# Side-chain replacements in an antibody Fv directed at a DUF306 protein

The starting design is an antibody Fv, comprising heavy-chain (HC) and light-chain (LC) variable domains, modelled against a DUF306 domain-containing protein from Bacteroidales. All structures and binding effects are computed predictions rather than measurements.

Target sequence: MKQILFFCLAVLGAVSCKSAKENLPLTGVNWVAESLNGKELKMKNSNQQVSITFEKAGKKVAGQAGCNRFFGTYATEEDKLTFSQMGATKMACPNMDIEVTFFKMLDETNRFVIKNDKLSLKNDGNVIAVFKAEKIEKKK

Starting design: VH: QITLKESGPTLVKPTQTLTLTCTVSGFSLTDYDVNWIRQPPGKALEWLGVITNEDVTNYNAAFMSRLTITKDNSKNQVVLTMNNMDPVDTATYYCARFENSPDLYAFDYWGQGTLVTVSS VL: DIQMTQSPSSLSASVGDRVTITCKASQDIFNVLAWYQQKPGKAPKLLIYDASSRETGVPDRFSGSGYGTDFTFTISSLQPEDIATYFCQQNFEYPWTFGQGTKLEIK

Backbone model:
């Protein structure tokens, strides 16, 4: 049993012995957007990122939608994911296009997939947003 | 060292225009928002308005008709202009920096404030 | 406009006491709330942001909690230098608004 697992890890290791990594959990990770609706995002500084964090307690979600912060509630069962009770700060911003797009995508989300350090939000079979895990920096 | 300092007249007559200047040091006005807040004697703080690092302004609707905030990035100055002053506008006026980042969302630095008295 | 109702308006306590101040928002502001300390004749100083995050250099005895409409600020062991007025402030929606303040005195 152990030798089969160890040998399979070594033999799966044509692939898996090299770097078999478990998928990160949905919760407790800061997910930073790489793409929205298939469009790659390149942000000049950290205060204009699109990011999302899922909290286990109370099923709360929060993050940045570009200039403004957002908040809400999520529900999940297996690969199903829905967002509800969304709100955002109301700062005056020069361009709201990213925020509007992001909230539309959250509204359309009904599934998710995590593979290693990437989170994909989906509408049925269609990937509509991709996020990468950022290292977790606990506020002291 | 980050500082903000308010300057201008301390006594204004009713109906006159108040002009206050906030001079900042230790940071760039192209990186941070500066707000004006006032505190009438013995009362709560009142937010007046903001000018952002990207030159967007927003004013408290209660003061909007008589309030203008401008800035000069090269002089490190933010200017409050408030028309038609009334004795109820007597207050200590503060300028304050607002941090808008993933790690902080608050007024992190305040000026000392300047008391403006509006009386005949 | 979002009203911030703070309680109590004044408080007298002994050194070493646990002090609790509450703040209630008239609508959901999630965690977008800050706490400030204002000592006599001085400008406000940021203590807590995002309802529960302590600003750098602020002593551990200061803490905050809450989400939605109900928020609590706590000094775990009152010190003589903590004589001040304490304000909550919402920065969720313009106009940004402040609580009336709680004047804290030492017995």
């Amino acid at each position: 049993m152990k030798q089969i697992l160890f040998f399979c890890l070594a033999v799966l290791g044509a692939v898996s012995c090299k770097s078999a990594k478990e998928n990160l959990p949905l919760t407790g990770v800061n997910w930073v957007a790489e793409s929205l609706n298939g469009k790659e995002l390149k942000m000049k500084n950290s205060n204009q990122q699109v990011s999302i964090t899922f909290e286990k307690a109370g099923k709360k979600v929060a993050g940045q939608a570009g200039c403004n912060r957002f908040f809400g509630t999520y529900a999940t069962e297996e690969d199903k994911l829905t967002f509800s009770q969304m709100g955002a700060t109301k700062m005056a911003c020069p361009n709201m296009d990213i925020e509007v797009t992001f909230f539309k995508m959250l509204d359309e989300t009904n599934r998710f997939v995590i593979k290693n350090d990437k989170l994909s939000l989906k509408n049925d079979g269609n990937v509509i947003a991709v996020f990468k895990a950022e290292k977790i920096e606990k506020k002291k | 060292q980050i500082t903000l300092k308010e300057s201008g007249p301390t006594l204004v007559k009713p109906t006159q225009t108040l002009t206050l200047t906030c001079t900042v040091s230790g940071f760039s006005l192209t990186d941070y928002d500066v707000n004006w807040i006032r505190q009438p004697p013995g009362k709560a703080l009142e937010w007046l308005g903001v000018i952002t690092n990207e030159d967007v302004t927003n004013y408290n609707a209660a003061f909007m008709s008589r309030l203008t905030i401008t800035k000069d990035n090269s002089k490190n100055q933010v200017v409050l202009t408030m028309n038609n002053m009334d004795p109820v506008d007597t207050a200590t006026y503060y300028c304050a920096r607002f941090e808008n980042s993933p790690d902080l969302y608050a007024f992190d630095y305040w000026g000392q404030g300047t008391l403006v008295t509006v009386s005949s | 406009d979002i009203q911030m109702t703070q309680s109590p308006s004044s408080l007298s306590a002994s050194v070493g006491d646990r002090v609790t101040i509450t703040c209630k928002a008239s609508q959901d502001i999630f965690n977008v709330l800050a706490w400030y300390q204002q000592k006599p004749g001085k400008a406000p100083k940021l203590l807590i942001y995002d309802a529960s995050s302590r600003e750098t250099g602020v002593p551990d005895r200061f803490s905050g909690s809450g989400y939605g409409t109900d928020f609590t600020f706590t000094i775990s062991s009152l010190q003589p230098e903590d004589i001040a007025t304490y304000f909550c402030q919402q920065n969720f929606e313009y106009p940004w608004t402040f609580g009336q303040g709680t004047k804290l005195e030492i017995k």

Numbering is sequential along each chain, not by an antibody scheme, and residues without an HC or LC label belong to the target.

The Fv sits across the target loop from G87 to P94 and the neighbouring strand bearing R69 and F71. CDR-L3 lies along the loop, CDR-H2 meets its far end, and CDR-H3 and LC D50 converge on R69. Each trial modifies the reference, the best design so far, and its replacements are carried forward only if predicted binding improves.

## Trial 1: HC 54 E to S, LC 49 Y to F, LC 50 D to N

This trial combines E to S at HC position 54, Y to F at LC position 49 and D to N at LC position 50. The original residues respectively rest against P94, hydrogen-bond to K139 and form a salt bridge with R69. Applied together, the replacements are predicted to be neutral for binding.

Serine still meets P94, but phenylalanine loses K139 and asparagine only grazes R69. Neither lost interaction appears indispensable in this combination.

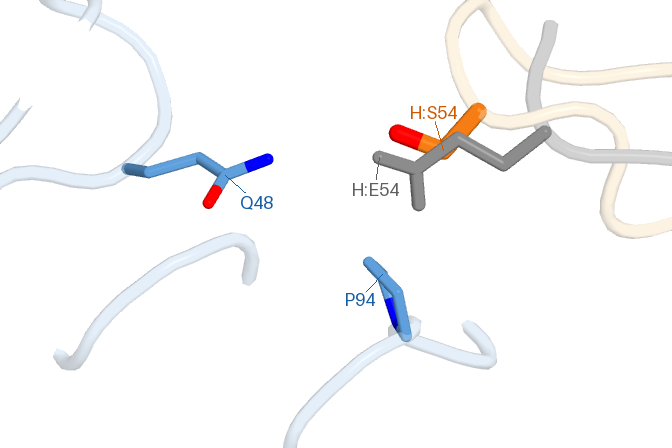
E to S at HC position 54, with the old side chain gray, the new one orange, and target Q48 and P94 blue. Here and below, any dashes link polar atoms that lie close in one sampled model; the text follows the consensus of the predictions, so the two can differ.

## Trial 2: HC 33 D to N

D to N at HC position 33 removes a charge from a CDR-H1 residue that just brushes M91. The prediction classes it as affinity-neutral. Asparagine remains equally peripheral, which probably explains the indifference.

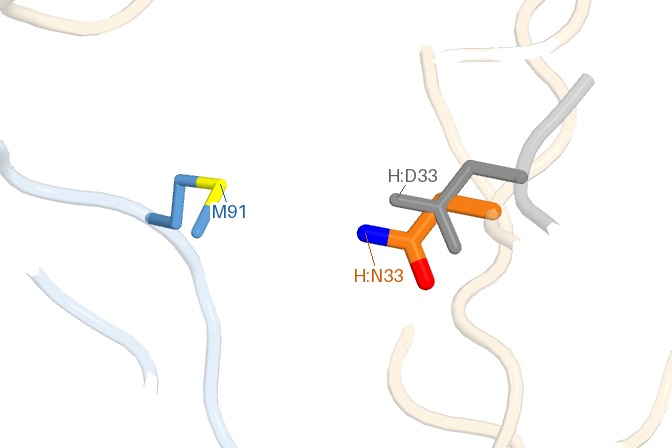
D to N at HC position 33, beside target M91.

## Trial 3: HC 100 N to H, LC 92 F to S, LC 93 E to Q

N to H at HC position 100 accompanies F to S at LC position 92 and E to Q at LC position 93. The asparagine hydrogen-bonds with N47 and the C67 backbone and touches M91. The phenylalanine covers F71, A88 and T89, and the glutamate lies against K90. Predicted engagement of the target wanes.

Histidine touches N47 and M91 without those hydrogen bonds, while glutamine stays against K90. Serine preserves a backbone bond to K90 but none of the ring's packing. Either loss could be responsible.

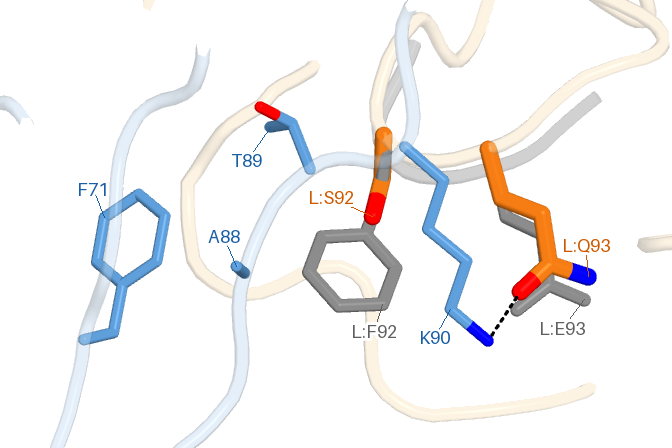
F to S at LC position 92 and E to Q at LC position 93, with target F71, A88, T89 and K90.

## Trial 4: HC 107 F to L

F to L at HC position 107 shrinks a CDR-H3 residue that has no persistent target contact. The replacement merits attention because it improves predicted binding, and the variant becomes the reference.

Leucine also stays clear of the target, so contacts do not explain the gain. An indirect effect on the seating of CDR-H3 is possible.

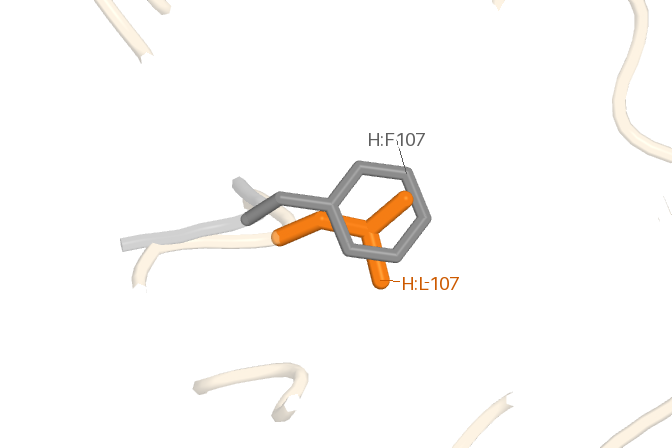
F to L at HC position 107, with no target residue near enough to draw.

## Trial 5: LC 50 D to Y

D to Y at LC position 50 exchanges the CDR-L2 salt-bridge partner of R69 for an aromatic ring. Built from the reference, this variant is predicted to be much the weaker binder.

Tyrosine hydrogen-bonds to R69, but the salt bridge and the backbone bond from HC P102 to R69 disappear. Trial 1 tolerates both losses with asparagine here, so the ring's bulk is a likelier cause than lost charge alone.

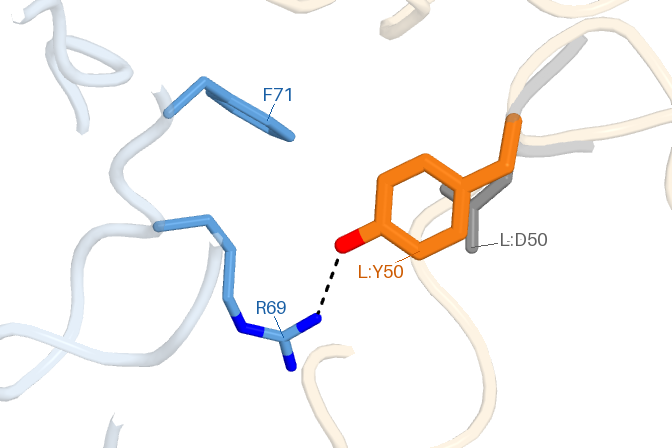
D to Y at LC position 50, with target R69 and F71.

## Trial 6: HC 57 T to V

T to V at HC position 57 removes a hydroxyl from a CDR-H2 residue in glancing contact with A92. In this binder, the replacement is predicted to be neutral. Valine makes no lasting target contact, consistent with a position at the margin of the interface.

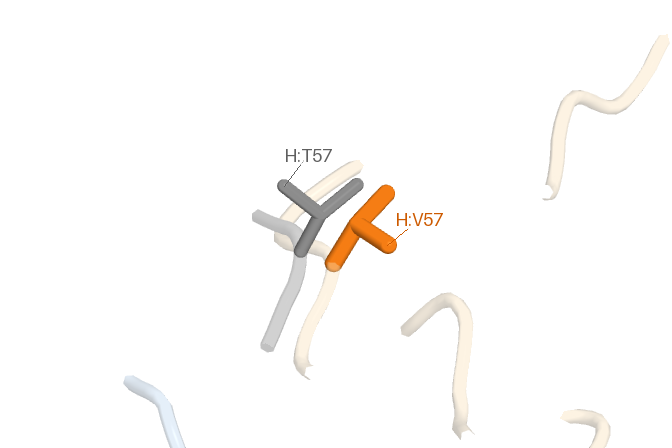
T to V at HC position 57, with no target residue within drawing range.

## Trial 7: HC 54 E to R

E to R at HC position 54 reverses the charge of the CDR-H2 residue resting against P94. Its computed effect is affinity-reducing.

Arginine keeps P94 and adds a hydrogen bond to Q48, so the contacts alone do not explain the decline. Since serine is tolerated in trial 1, added length or positive charge may matter more than loss of the acid.

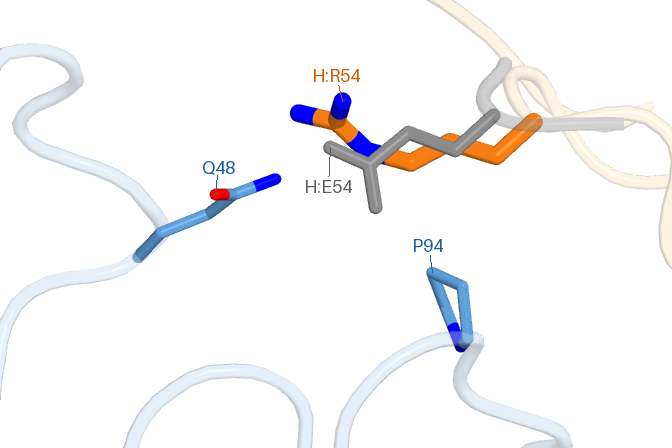
E to R at HC position 54, with target Q48 and P94.

## Trial 8: LC 94 Y to E

Y to E at LC position 94 alters a CDR-L3 residue that, in the reference, lies against K90, M91 and A92 and hydrogen-bonds to the A92 backbone. Modelled engagement intensifies, and this variant becomes the reference.

Glutamate retains the M91 contact and the A92 bond, and its backbone now bonds to that of K90. A flexible polar side chain may let the two loops pair more closely, outweighing lost contacts of HC V56 with A92 and HC N100 with M91.

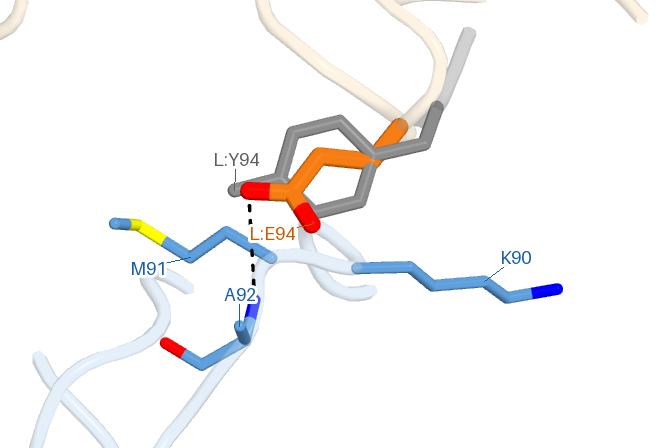
Y to E at LC position 94, with target K90, M91 and A92.

## Trial 9: HC 33 D to N, HC 53 N to G, LC 91 N to D

D to N at HC position 33 joins N to G at HC position 53 and N to D at LC position 91. The old residues only skim the target: the first at M91, the second at N45 and Q48, the third at T89. The combination is notable for improving predicted binding, and all three replacements enter the reference.

The new residues make little or no target contact, but HC N100 and LC W96 now close against M91, while CDR-H3 loses hydrogen bonds to R69 and T89. Resettling around M91 may explain the gain. No single replacement can be credited, although the first is neutral alone in trial 2.

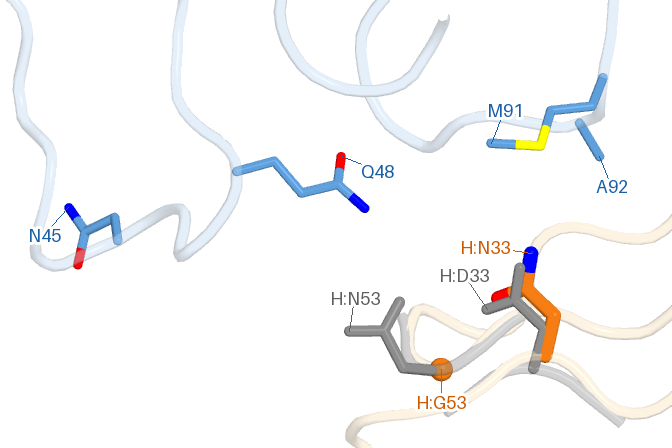
D to N at HC position 33 and N to G at HC position 53, with target N45, Q48, M91 and A92.

## Trial 10: LC 92 F to E

F to E at LC position 92 puts an acid where the ring meets A88 and T89 and the backbone bonds to K90. Compared with the reference, the variant is the weaker predicted binder.

Glutamate keeps T89 and the backbone bond and adds a salt bridge to K90, but loses A88. The charge pair apparently cannot substitute for aromatic packing, a reading also consistent with serine in trial 3.

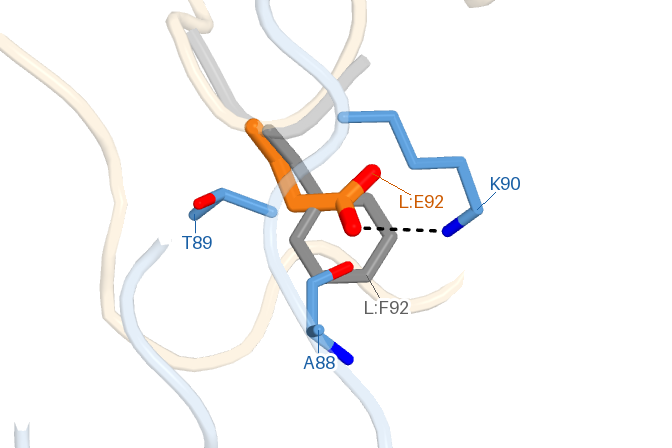
F to E at LC position 92, with target A88, T89 and K90.

## Trial 11: HC 105 Y to D

Y to D at HC position 105 changes the CDR-H3 residue lying against R69. The replacement is predicted to be detrimental to binding.

Aspartate maintains contact with R69 and forms a salt bridge to it. A broad ring may suit arginine's flat guanidinium group better than a short acid that is costly to desolvate, especially as LC D50 already supplies a countercharge.

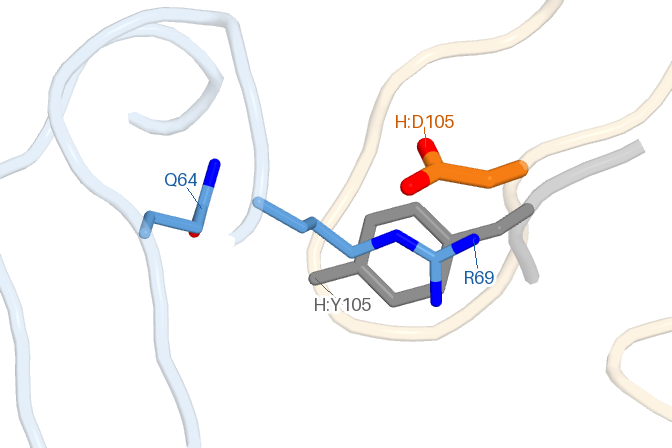
Y to D at HC position 105, with target Q64 and R69.

## Trial 12: HC 54 E to V, HC 105 Y to Q, LC 94 E to W

Here E to V at HC position 54 accompanies Y to Q at HC position 105 and E to W at LC position 94. The old residues contact P94, R69 and the K90 to A92 stretch, respectively. Predicted engagement falls sharply.

Valine keeps P94, and glutamine touches and hydrogen-bonds to R69. Tryptophan meets M91 and bonds to the K90 backbone, but loses A92 and the backbone pairing. HC N100 and LC W96 also release M91. The large indole may disturb this region, although its effect is not isolated.

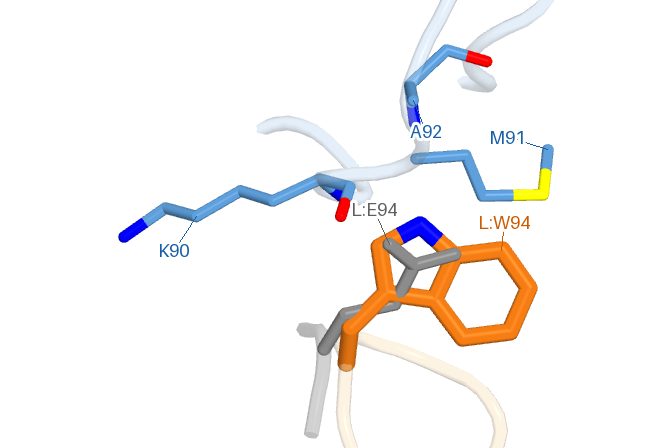
E to W at LC position 94, with target K90, M91 and A92.

## Trial 13: HC 105 Y to R, LC 30 F to I, LC 93 E to A

This trial makes Y to R at HC position 105, F to I at LC position 30 and E to A at LC position 93. The tyrosine adjoins R69, the CDR-L1 phenylalanine covers F71 and G87, and the glutamate forms a salt bridge with K90. The combination is of interest because it impairs predicted binding.

Arginine hydrogen-bonds to Q64 but places positive charge beside R69. Isoleucine loses G87, and alanine touches K90 without a salt bridge. Repulsion, reduced packing and the lost charge pair could each contribute.

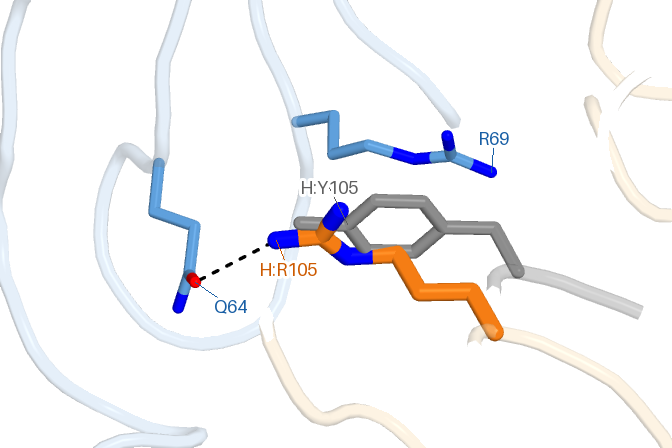
Y to R at HC position 105, with target Q64 and R69.

## Trial 14: LC 94 E to Y

E to Y at LC position 94 restores the starting residue where glutamate contacts M91 and A92 and bonds to the K90 and A92 backbones. The variant is expected to bind more weakly than the reference.

Tyrosine preserves the M91 and A92 interactions but lacks the backbone bond to K90. This mirrors trial 8 and supports a role for backbone pairing.

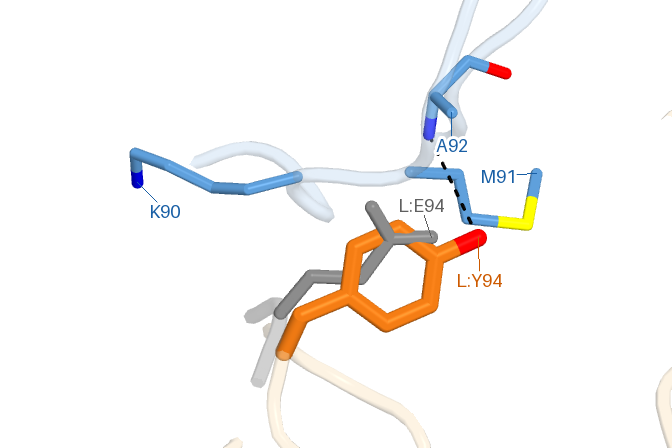
E to Y at LC position 94, with target K90, M91 and A92.

## Trial 15: LC 94 E to V

E to V at LC position 94 substitutes a short, branched side chain for the glutamate spanning K90 to A92. Applied to the reference, it is predicted to be detrimental.

Valine keeps the backbone bond to K90 but loses M91 and A92. Backbone pairing thus seems insufficient without a side chain that reaches farther along the loop.

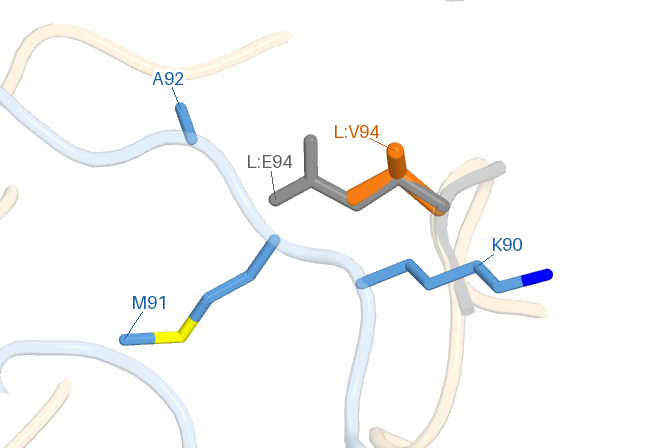
E to V at LC position 94, with target K90, M91 and A92.

## The resulting design and its interface

The best design is that of trial 9, with a confidently modelled interface and far better predicted binding than the start. It carries D to N at HC position 33, N to G at HC position 53, F to L at HC position 107, N to D at LC position 91 and Y to E at LC position 94.

Final design: VH: QITLKESGPTLVKPTQTLTLTCTVSGFSLTDYNVNWIRQPPGKALEWLGVITGEDVTNYNAAFMSRLTITKDNSKNQVVLTMNNMDPVDTATYYCARFENSPDLYALDYWGQGTLVTVSS VL: DIQMTQSPSSLSASVGDRVTITCKASQDIFNVLAWYQQKPGKAPKLLIYDASSRETGVPDRFSGSGYGTDFTFTISSLQPEDIATYFCQQDFEEPWTFGQGTKLEIK

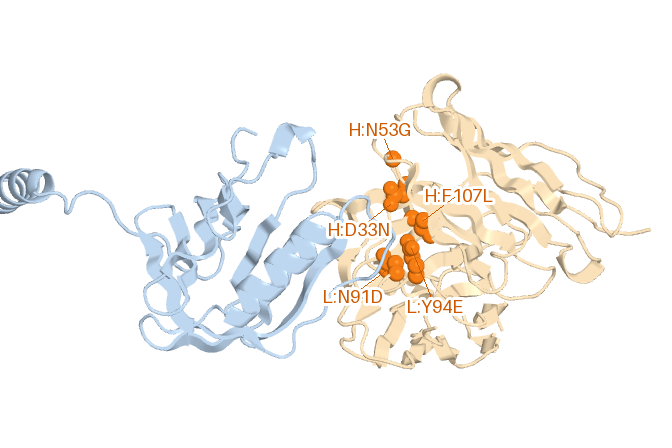
The final complex, with the target pale blue, the binder pale orange, and side chains that differ from the start as orange spheres.

The predictions favor a binder whose CDR-L3 backbone pairs with K90, with phenylalanine at LC 92 covering A88 and T89 and glutamate at LC 94 reaching M91 and A92. Around R69, they favor tyrosine at HC 105 and a compact polar residue such as aspartate at LC 50. Away from the contact surface, leucine is preferred to phenylalanine at HC 107.

The modelled interface also rests on HC F98, HC N100 and LC W96 around M91, LC F30 and LC V32 against F71, and LC E93 paired with K90, although none is tested alone. The predictions disfavor a bulky ring at LC 50, arginine at HC 54, and tyrosine or valine at LC 94. They also disfavor trading the rings at LC 92 or HC 105 for acids, even when a new salt bridge results.